Q: The target is a Streptococcus bacteriocin immunity protein: MNKECHSLYRQIQLSYGNAGIRENEELSQMLLTASNQLIRSENVSLVAARLNRQLDLYLASHALKLPQAMLVLKQKLQVEAQNYRVAKVPSVMLTLFGFGKK

The starting binder is a nanobody: QVQLVESGGGLVQAGGSLRLSCVVSGSIFSLNVVGWYRQAPGKQRELVAAIFSDGGTVYVDSVKGRFTISKDNAKKTVYLQMNSLKPEDTADYFCNLKDLEEDSVSVWGQGTQVTVSS

Computed backbone of the complex, before any changes:
Amino acid sequence: MNKECHSLYRQIQLSYGNAGIRENEELSQMLLTASNQLIRSENVSLVAARLNRQLDLYLASHALKLPQAMLVLKQKLQVEAQNYRVAKVPSVMLTLFGFGKK
Amino acid sequence: QVQLVESGGGLVQAGGSLRLSCVVSGSIFSLNVVGWYRQAPGKQRELVAAIFSDGGTVYVDSVKGRFTISKDNAKKTVYLQMNSLKPEDTADYFCNLKDLEEDSVSVWGQGTQVTVSS
Repeated sequence: MNKECHSLYRQIQLSYGNAGIRENEELSQMLLTASNQLIRSENVSLVAARLNRQLDLYLASHALKLPQAMLVLKQKLQVEAQNYRVAKVPSVMLTLFGFGKK
Repeated sequence: QVQLVESGGGLVQAGGSLRLSCVVSGSIFSLNVVGWYRQAPGKQRELVAAIFSDGGTVYVDSVKGRFTISKDNAKKTVYLQMNSLKPEDTADYFCNLKDLEEDSVSVWGQGTQVTVSS
């Protein structure tokens, strides 16, 4: 598992470690599914984009209220999805403008 | 201190269009969400659409394909474009800014009335 994949996986595990999240069937299943997708595909940006979309939909049906244990994960998902978008910029553009540097 | 001001409501015939605006003064778009809600007389306030700080959007089923939420960060404004309006869309429309990092930070505008006549 590459460094970025391991980093996202670790953050998912940290959120899942919260008892309130484990007791939330919708959120806990969402995190387990994302973990399995990471292990199988190692496509960090795609898994992050999918999980981020699922969280947006969850929030829409739960008064836009994000559990505290999900905050750091949500922020990381937005960054990883942006990295996927930046990674599609041609290499010449990345060199000139610094896109994709982390 | 954050303030929200809605505008763009009015009377329109069924099938018509309106664009609502929500101007946000003061705040921030780090980890937040702006939602448009509506409330018909005698009913509970319900979410219509929301736009997240990264540009992600969600809609309730009853407005999908008819309503579009968008934002202009330079103008600090969130829009709700309402097309193919129906009498059932008649309500007071409110925008709400919620800070996802701080649950107690939830700010409402004063609302704008939309009336759709048959």

With each chain numbered sequentially, where does the binder sit?

A: Against a mostly helical surface, including target residues R53, D56, L57, L59, A60, L71, K74, Q75 and Q78, and a loop carrying L64 and K65. All structures and binding changes here are computed, with none measured in the lab.

Q: The first trial is D54G in the binder's CDR2. D54 hydrogen-bonds to target N52, rests against Q78 and lies near D56. What's the verdict?

A: Favourable: predicted binding improves, and this becomes the running best. The backbone of G54 hydrogen-bonds to target R85. Removing a negative charge beside target D56 probably relieves repulsion.

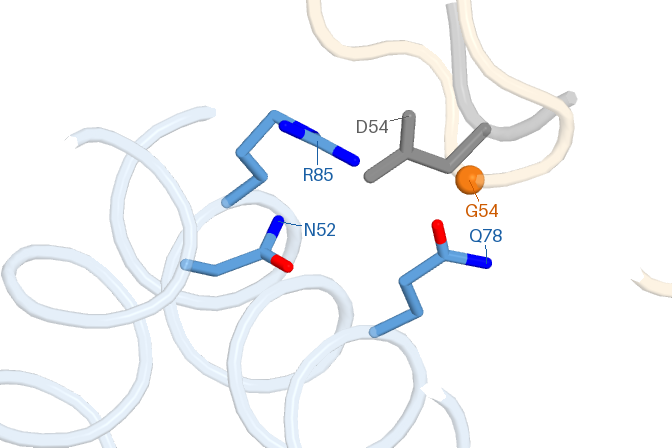
D54G near target N52, Q78 and R85, with the old side chain gray, the new one orange and target residues blue. Each close-up shows one of several predicted models, with close polar atoms joined by dashes; a bond that most other predictions lack is treated as absent in the text.

Q: In CDR3, D103 has no steady target contact in the running best. Is binding lower or higher after D103P?

A: Lower, by prediction. Proline finds no steady contact either, and binder K98 loses its packing against target K65. The ring may constrain the loop awkwardly.

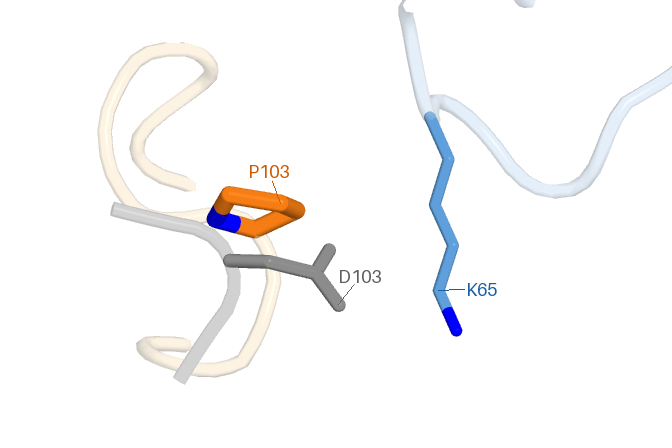
D103P with target K65.

Q: Binder F52, in CDR2, lies against target D56 and L59, and G54 has its bond to R85. Imagine the running best with F52N and G54A. How would affinity compare?

A: Predicted affinity is far lower, and no reliable binding arrangement emerges. Losing the aromatic ring could be responsible, but this trial cannot separate the substitutions.

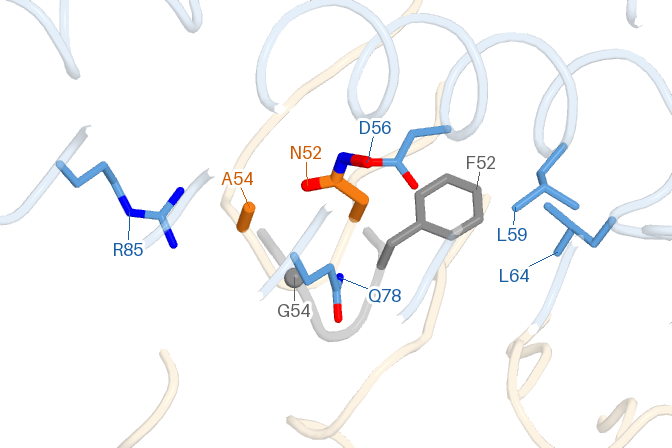
F52N and G54A with target D56, L59, L64, Q78 and R85.

Q: In CDR1, L31 touches target K74 and Q75, while E101 in CDR3 grazes L71 and Q75. What's the verdict on L31F with E101F?

A: Favourable: modelled binding improves, and both enter the running best. F31 covers target L71, K74, Q75 and Q78. F101 lies against L71, V72 and Q75, with a backbone hydrogen bond to Q68. Binder F52 also gains target K74 and binder L100 gains L71, though the contact from binder K98 to K65 goes. The rings plausibly bury more of this helix's nonpolar surface, but their separate contributions are unknown.

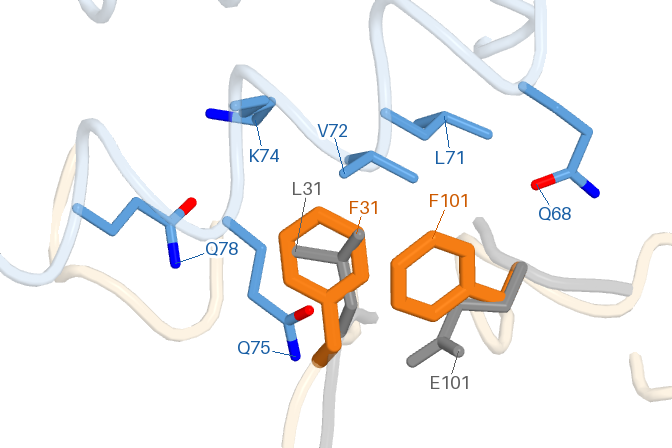
L31F and E101F with target Q68, L71, V72, K74, Q75 and Q78.

Q: Binder F52 now touches target D56, L59 and K74. Is binding lower or higher after F52N alone?

A: Far lower in the prediction, with no dependable placement on the target. A small polar amide probably cannot replace a ring that covers L59 and the hydrocarbon stem of K74. This substitution could also account for the earlier loss alongside G54A.

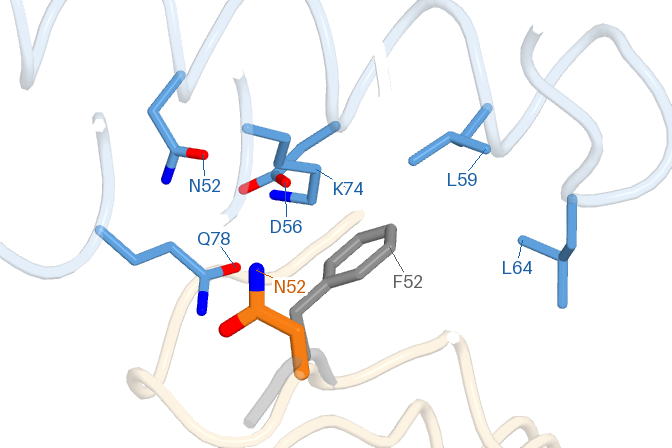
F52N laid onto the earlier design's pose, with target N52, D56, L59, L64, K74 and Q78.

Q: S53 in CDR2 brushes target Q78, and L100 in CDR3 rests on L71. How would a version with S53H and L100Y compare?

A: Its expected affinity is far lower, and its position is uncertain. Both side chains grow, so crowding is possible at either place.

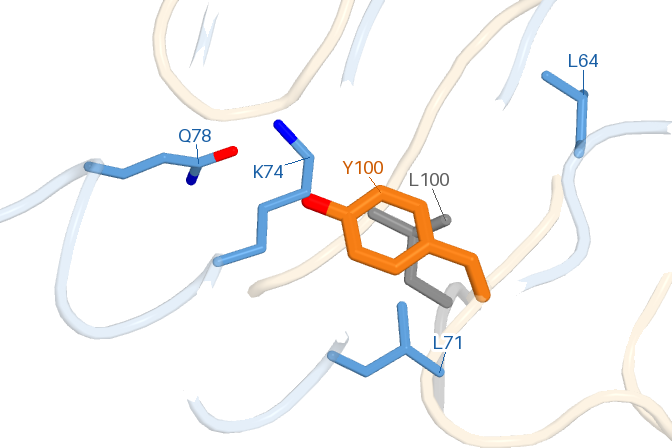
L100Y laid onto the earlier design's pose, with target L64, L71, K74 and Q78.

Q: T57 in CDR2 hydrogen-bonds through its backbone to target R53, and binder D103 has no steady partner. What's the verdict on T57A with D103T?

A: Unfavourable, with weaker predicted binding. A57 keeps the bond, which needs no particular side chain, and T103 just reaches target L64. These contacts don't explain the decline.

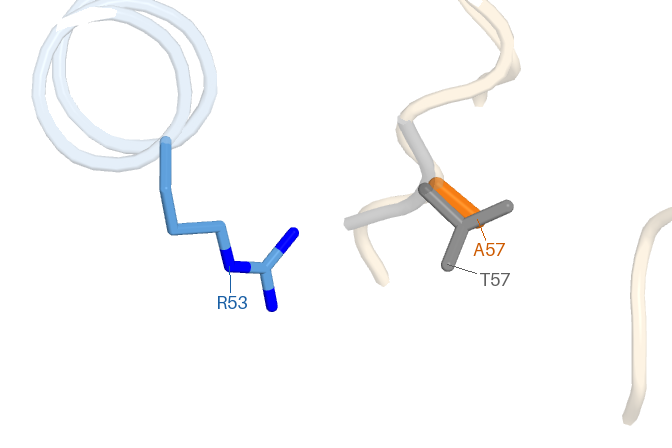
T57A with target R53.

Q: Binder F52 covers target D56, L59 and K74. Binder F101 contacts L71, V72 and Q75, and bonds to Q68. Is binding lower or higher after F52K with F101L?

A: Predicted binding is far lower, with no trustworthy arrangement. Lysine might seem to suit target D56, but it also brings positive charge toward K74. Two aromatic rings disappear together, so neither substitution can take the blame alone.

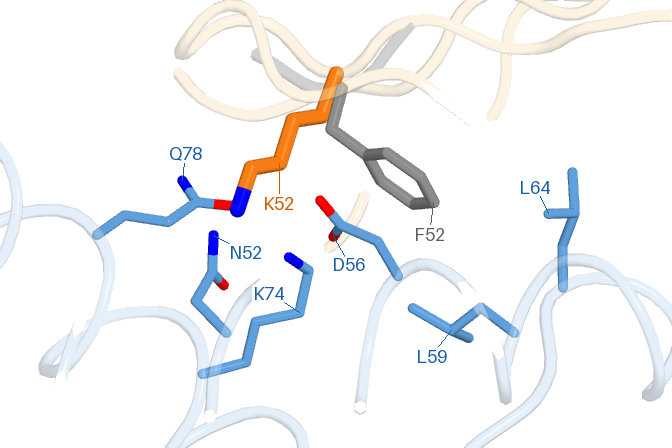
F52K laid onto the earlier design's pose, with target N52, D56, L59, L64, K74 and Q78.

Q: V58 in CDR2 sits against target D56, L57 and A60, and binder L100 against L71. Imagine V58A with L100Y. How would affinity compare?

A: It is modelled as far lower, and the binder shifts. A58 only skims valine's partners. Y100 touches target L59, L66 and K74, with a backbone hydrogen bond to L66, and binder V24, I28 and V34 reach target L96 or F97. Meanwhile, binder F52 loses K74, and F101 loses V72 and Q75. The new contacts apparently fail to replace the old fit.

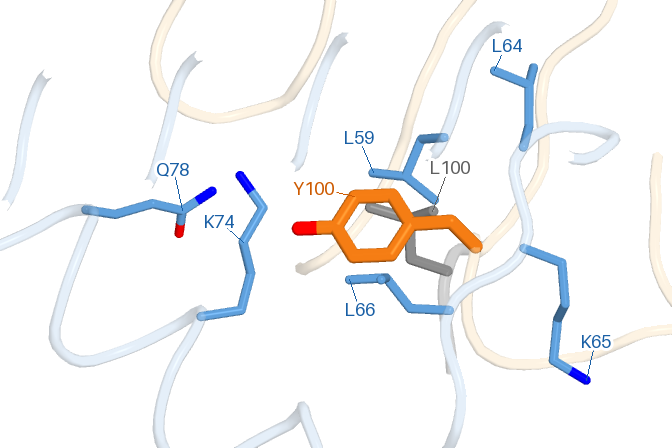
L100Y with the old binder laid onto the new pose, showing target L59, L64, K65, L66, K74 and Q78.

Q: Binder G54 now only grazes target Q78, while L100 touches L71. What's the verdict on G54F with L100R?

A: Strongly unfavourable for predicted binding, and the complex has no clear arrangement. The ring may crowd CDR2, or arginine may be unwelcome near target L71 and K74.

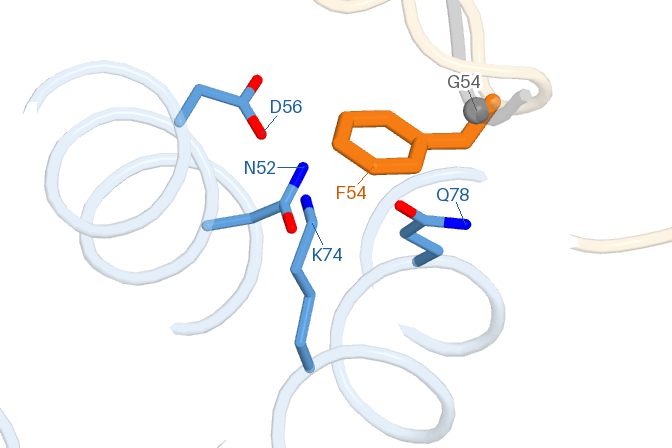
G54F laid onto the earlier design's pose, with target N52, D56, K74 and Q78.

Q: Binder S53 lightly touches target Q78, and D103 lacks a steady contact. Is binding lower or higher after S53G with D103H?

A: Far lower, as computed. H103 meets target K65, but G53 has no steady contact and binder F52 loses K74. Glycine might loosen CDR2, though the histidine could also contribute.

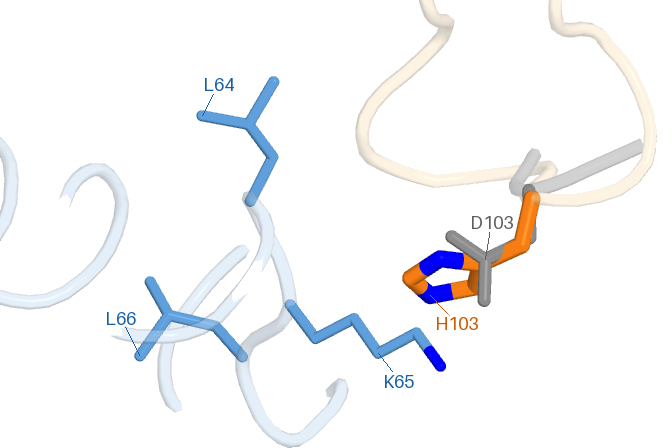
D103H with target L64, K65 and L66.

Q: From that same serine by target Q78 and unpartnered aspartate, how would a version with S53Y and D103L compare?

A: Expected affinity is far lower, with no reliable placement. Tyrosine may be too bulky, or the lost negative charge may matter near target K65. The pairing leaves this open.

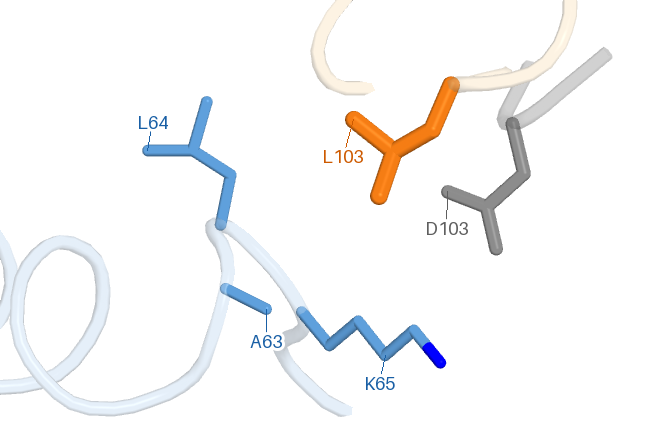
D103L with target A63, L64 and K65.

Q: Binder F101 lies on target L71, V72 and Q75, with its backbone bond to Q68. What's the verdict on F101Q?

A: Unfavourable: predicted binding weakens. Glutamine hydrogen-bonds to Q75 but gives up the packing and the Q68 bond. This patch seems to favor nonpolar coverage over a polar side chain.

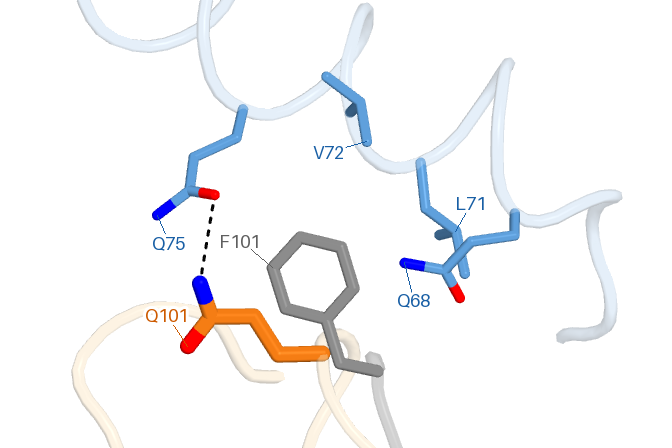
F101Q with target Q68, L71, V72 and Q75.

Q: Binder F52 contacts target D56, L59 and K74, and K98 in CDR3 leans on L64. Is binding lower or higher after F52Y with K98Y?

A: Far lower in the model, which cannot place the binder with confidence. The extra hydroxyl at 52 may not fit, or a ring at 98 may crowd the target loop.

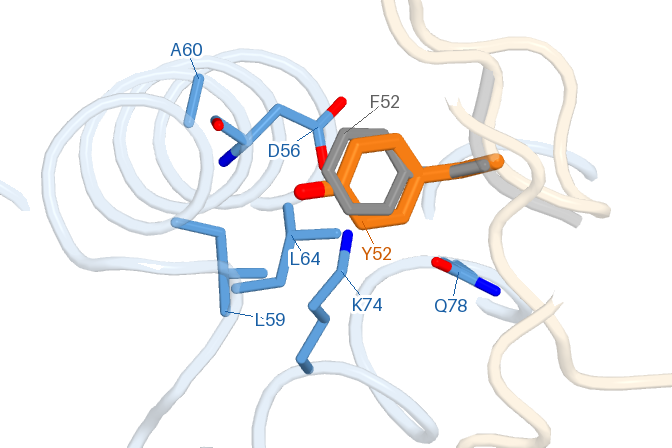
F52Y laid onto the earlier design's pose, with target D56, L59, A60, L64, K74 and Q78.

Q: Imagine G54L with L100E, replacing the binder's glycine beside target Q78 and its leucine on L71. How would affinity compare?

A: Predicted affinity is far lower, and the arrangement is unresolved. Added bulk at 54 or a charge against nonpolar L71 could each be the cause.

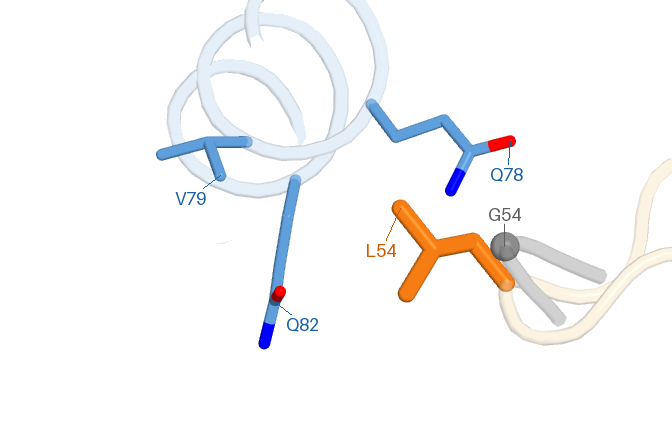
G54L laid onto the earlier design's pose, with target Q78, V79 and Q82.

Q: Neither F29 nor V34, both in CDR1, steadily touches the target. What's the verdict on F29P with V34M?

A: Favourable: computed binding improves, and both join the running best. Neither new residue makes a steady contact, so direct interactions don't explain it. Proline might shape the loop carrying F31, or methionine might adjust the nanobody's internal packing.

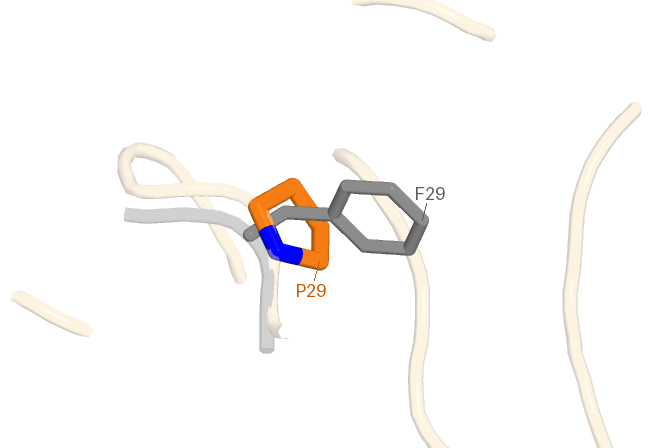
F29P, with no target residue close enough to be drawn.

Q: Binder L100 still rests on target L71. Is binding lower or higher after L100P?

A: Far lower by prediction, with no dependable binding position. Proline shortens the nonpolar reach and restricts the backbone, and either effect could disrupt CDR3's fit.

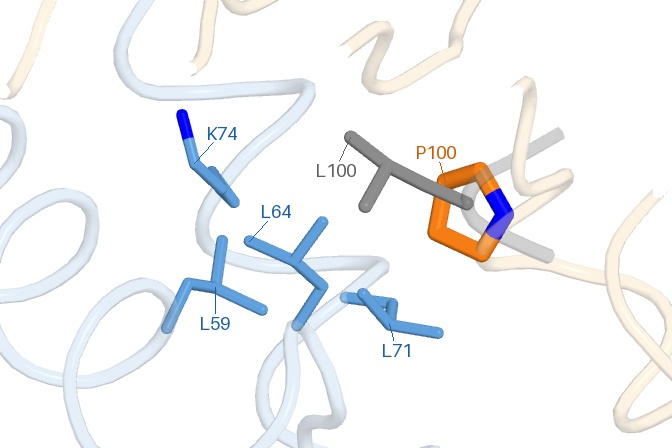
L100P with target L59, L64, L71 and K74.

Q: Which design is best overall?

A: The one carrying F29P, L31F, V34M, D54G and E101F. It is predicted to bind far better than the start, with a confidently modelled interface. There, binder S53 hydrogen-bonds to target Q78, and D103 forms a salt bridge with K65.

Its sequence is: QVQLVESGGGLVQAGGSLRLSCVVSGSIPSFNVMGWYRQAPGKQRELVAAIFSGGGTVYVDSVKGRFTISKDNAKKTVYLQMNSLKPEDTADYFCNLKDLFEDSVSVWGQGTQVTVSS

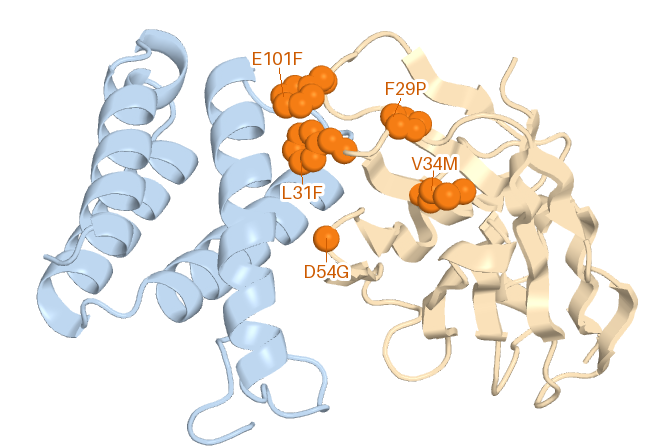
The whole final complex, with the target pale blue, the binder pale orange and side chains that differ from the start as orange spheres.

Q: What does this target want from a binder?

A: The predictions favor nonpolar coverage of its helices: binder F52 over target D56, L59 and K74, and F31, L100 and F101 around L71. Single substitutions support F52, L100 and F101 most directly. Binder V58 and framework L47 cover target A60, V33 and K98 meet L64, and the backbone of T57 bonds to R53.

They also favor glycine over aspartate at 54, near the target's own D56, and retaining S53 and D103, though most evidence for those two comes from paired substitutions. P29 and M34 help as a pair.

The predictions argue against small polar or amide replacements for the rings at 52 and 101, and against proline at 100 or 103. Bulk at 53 or 54 and charged or aromatic residues at 100 also look risky, although each appears only alongside another change.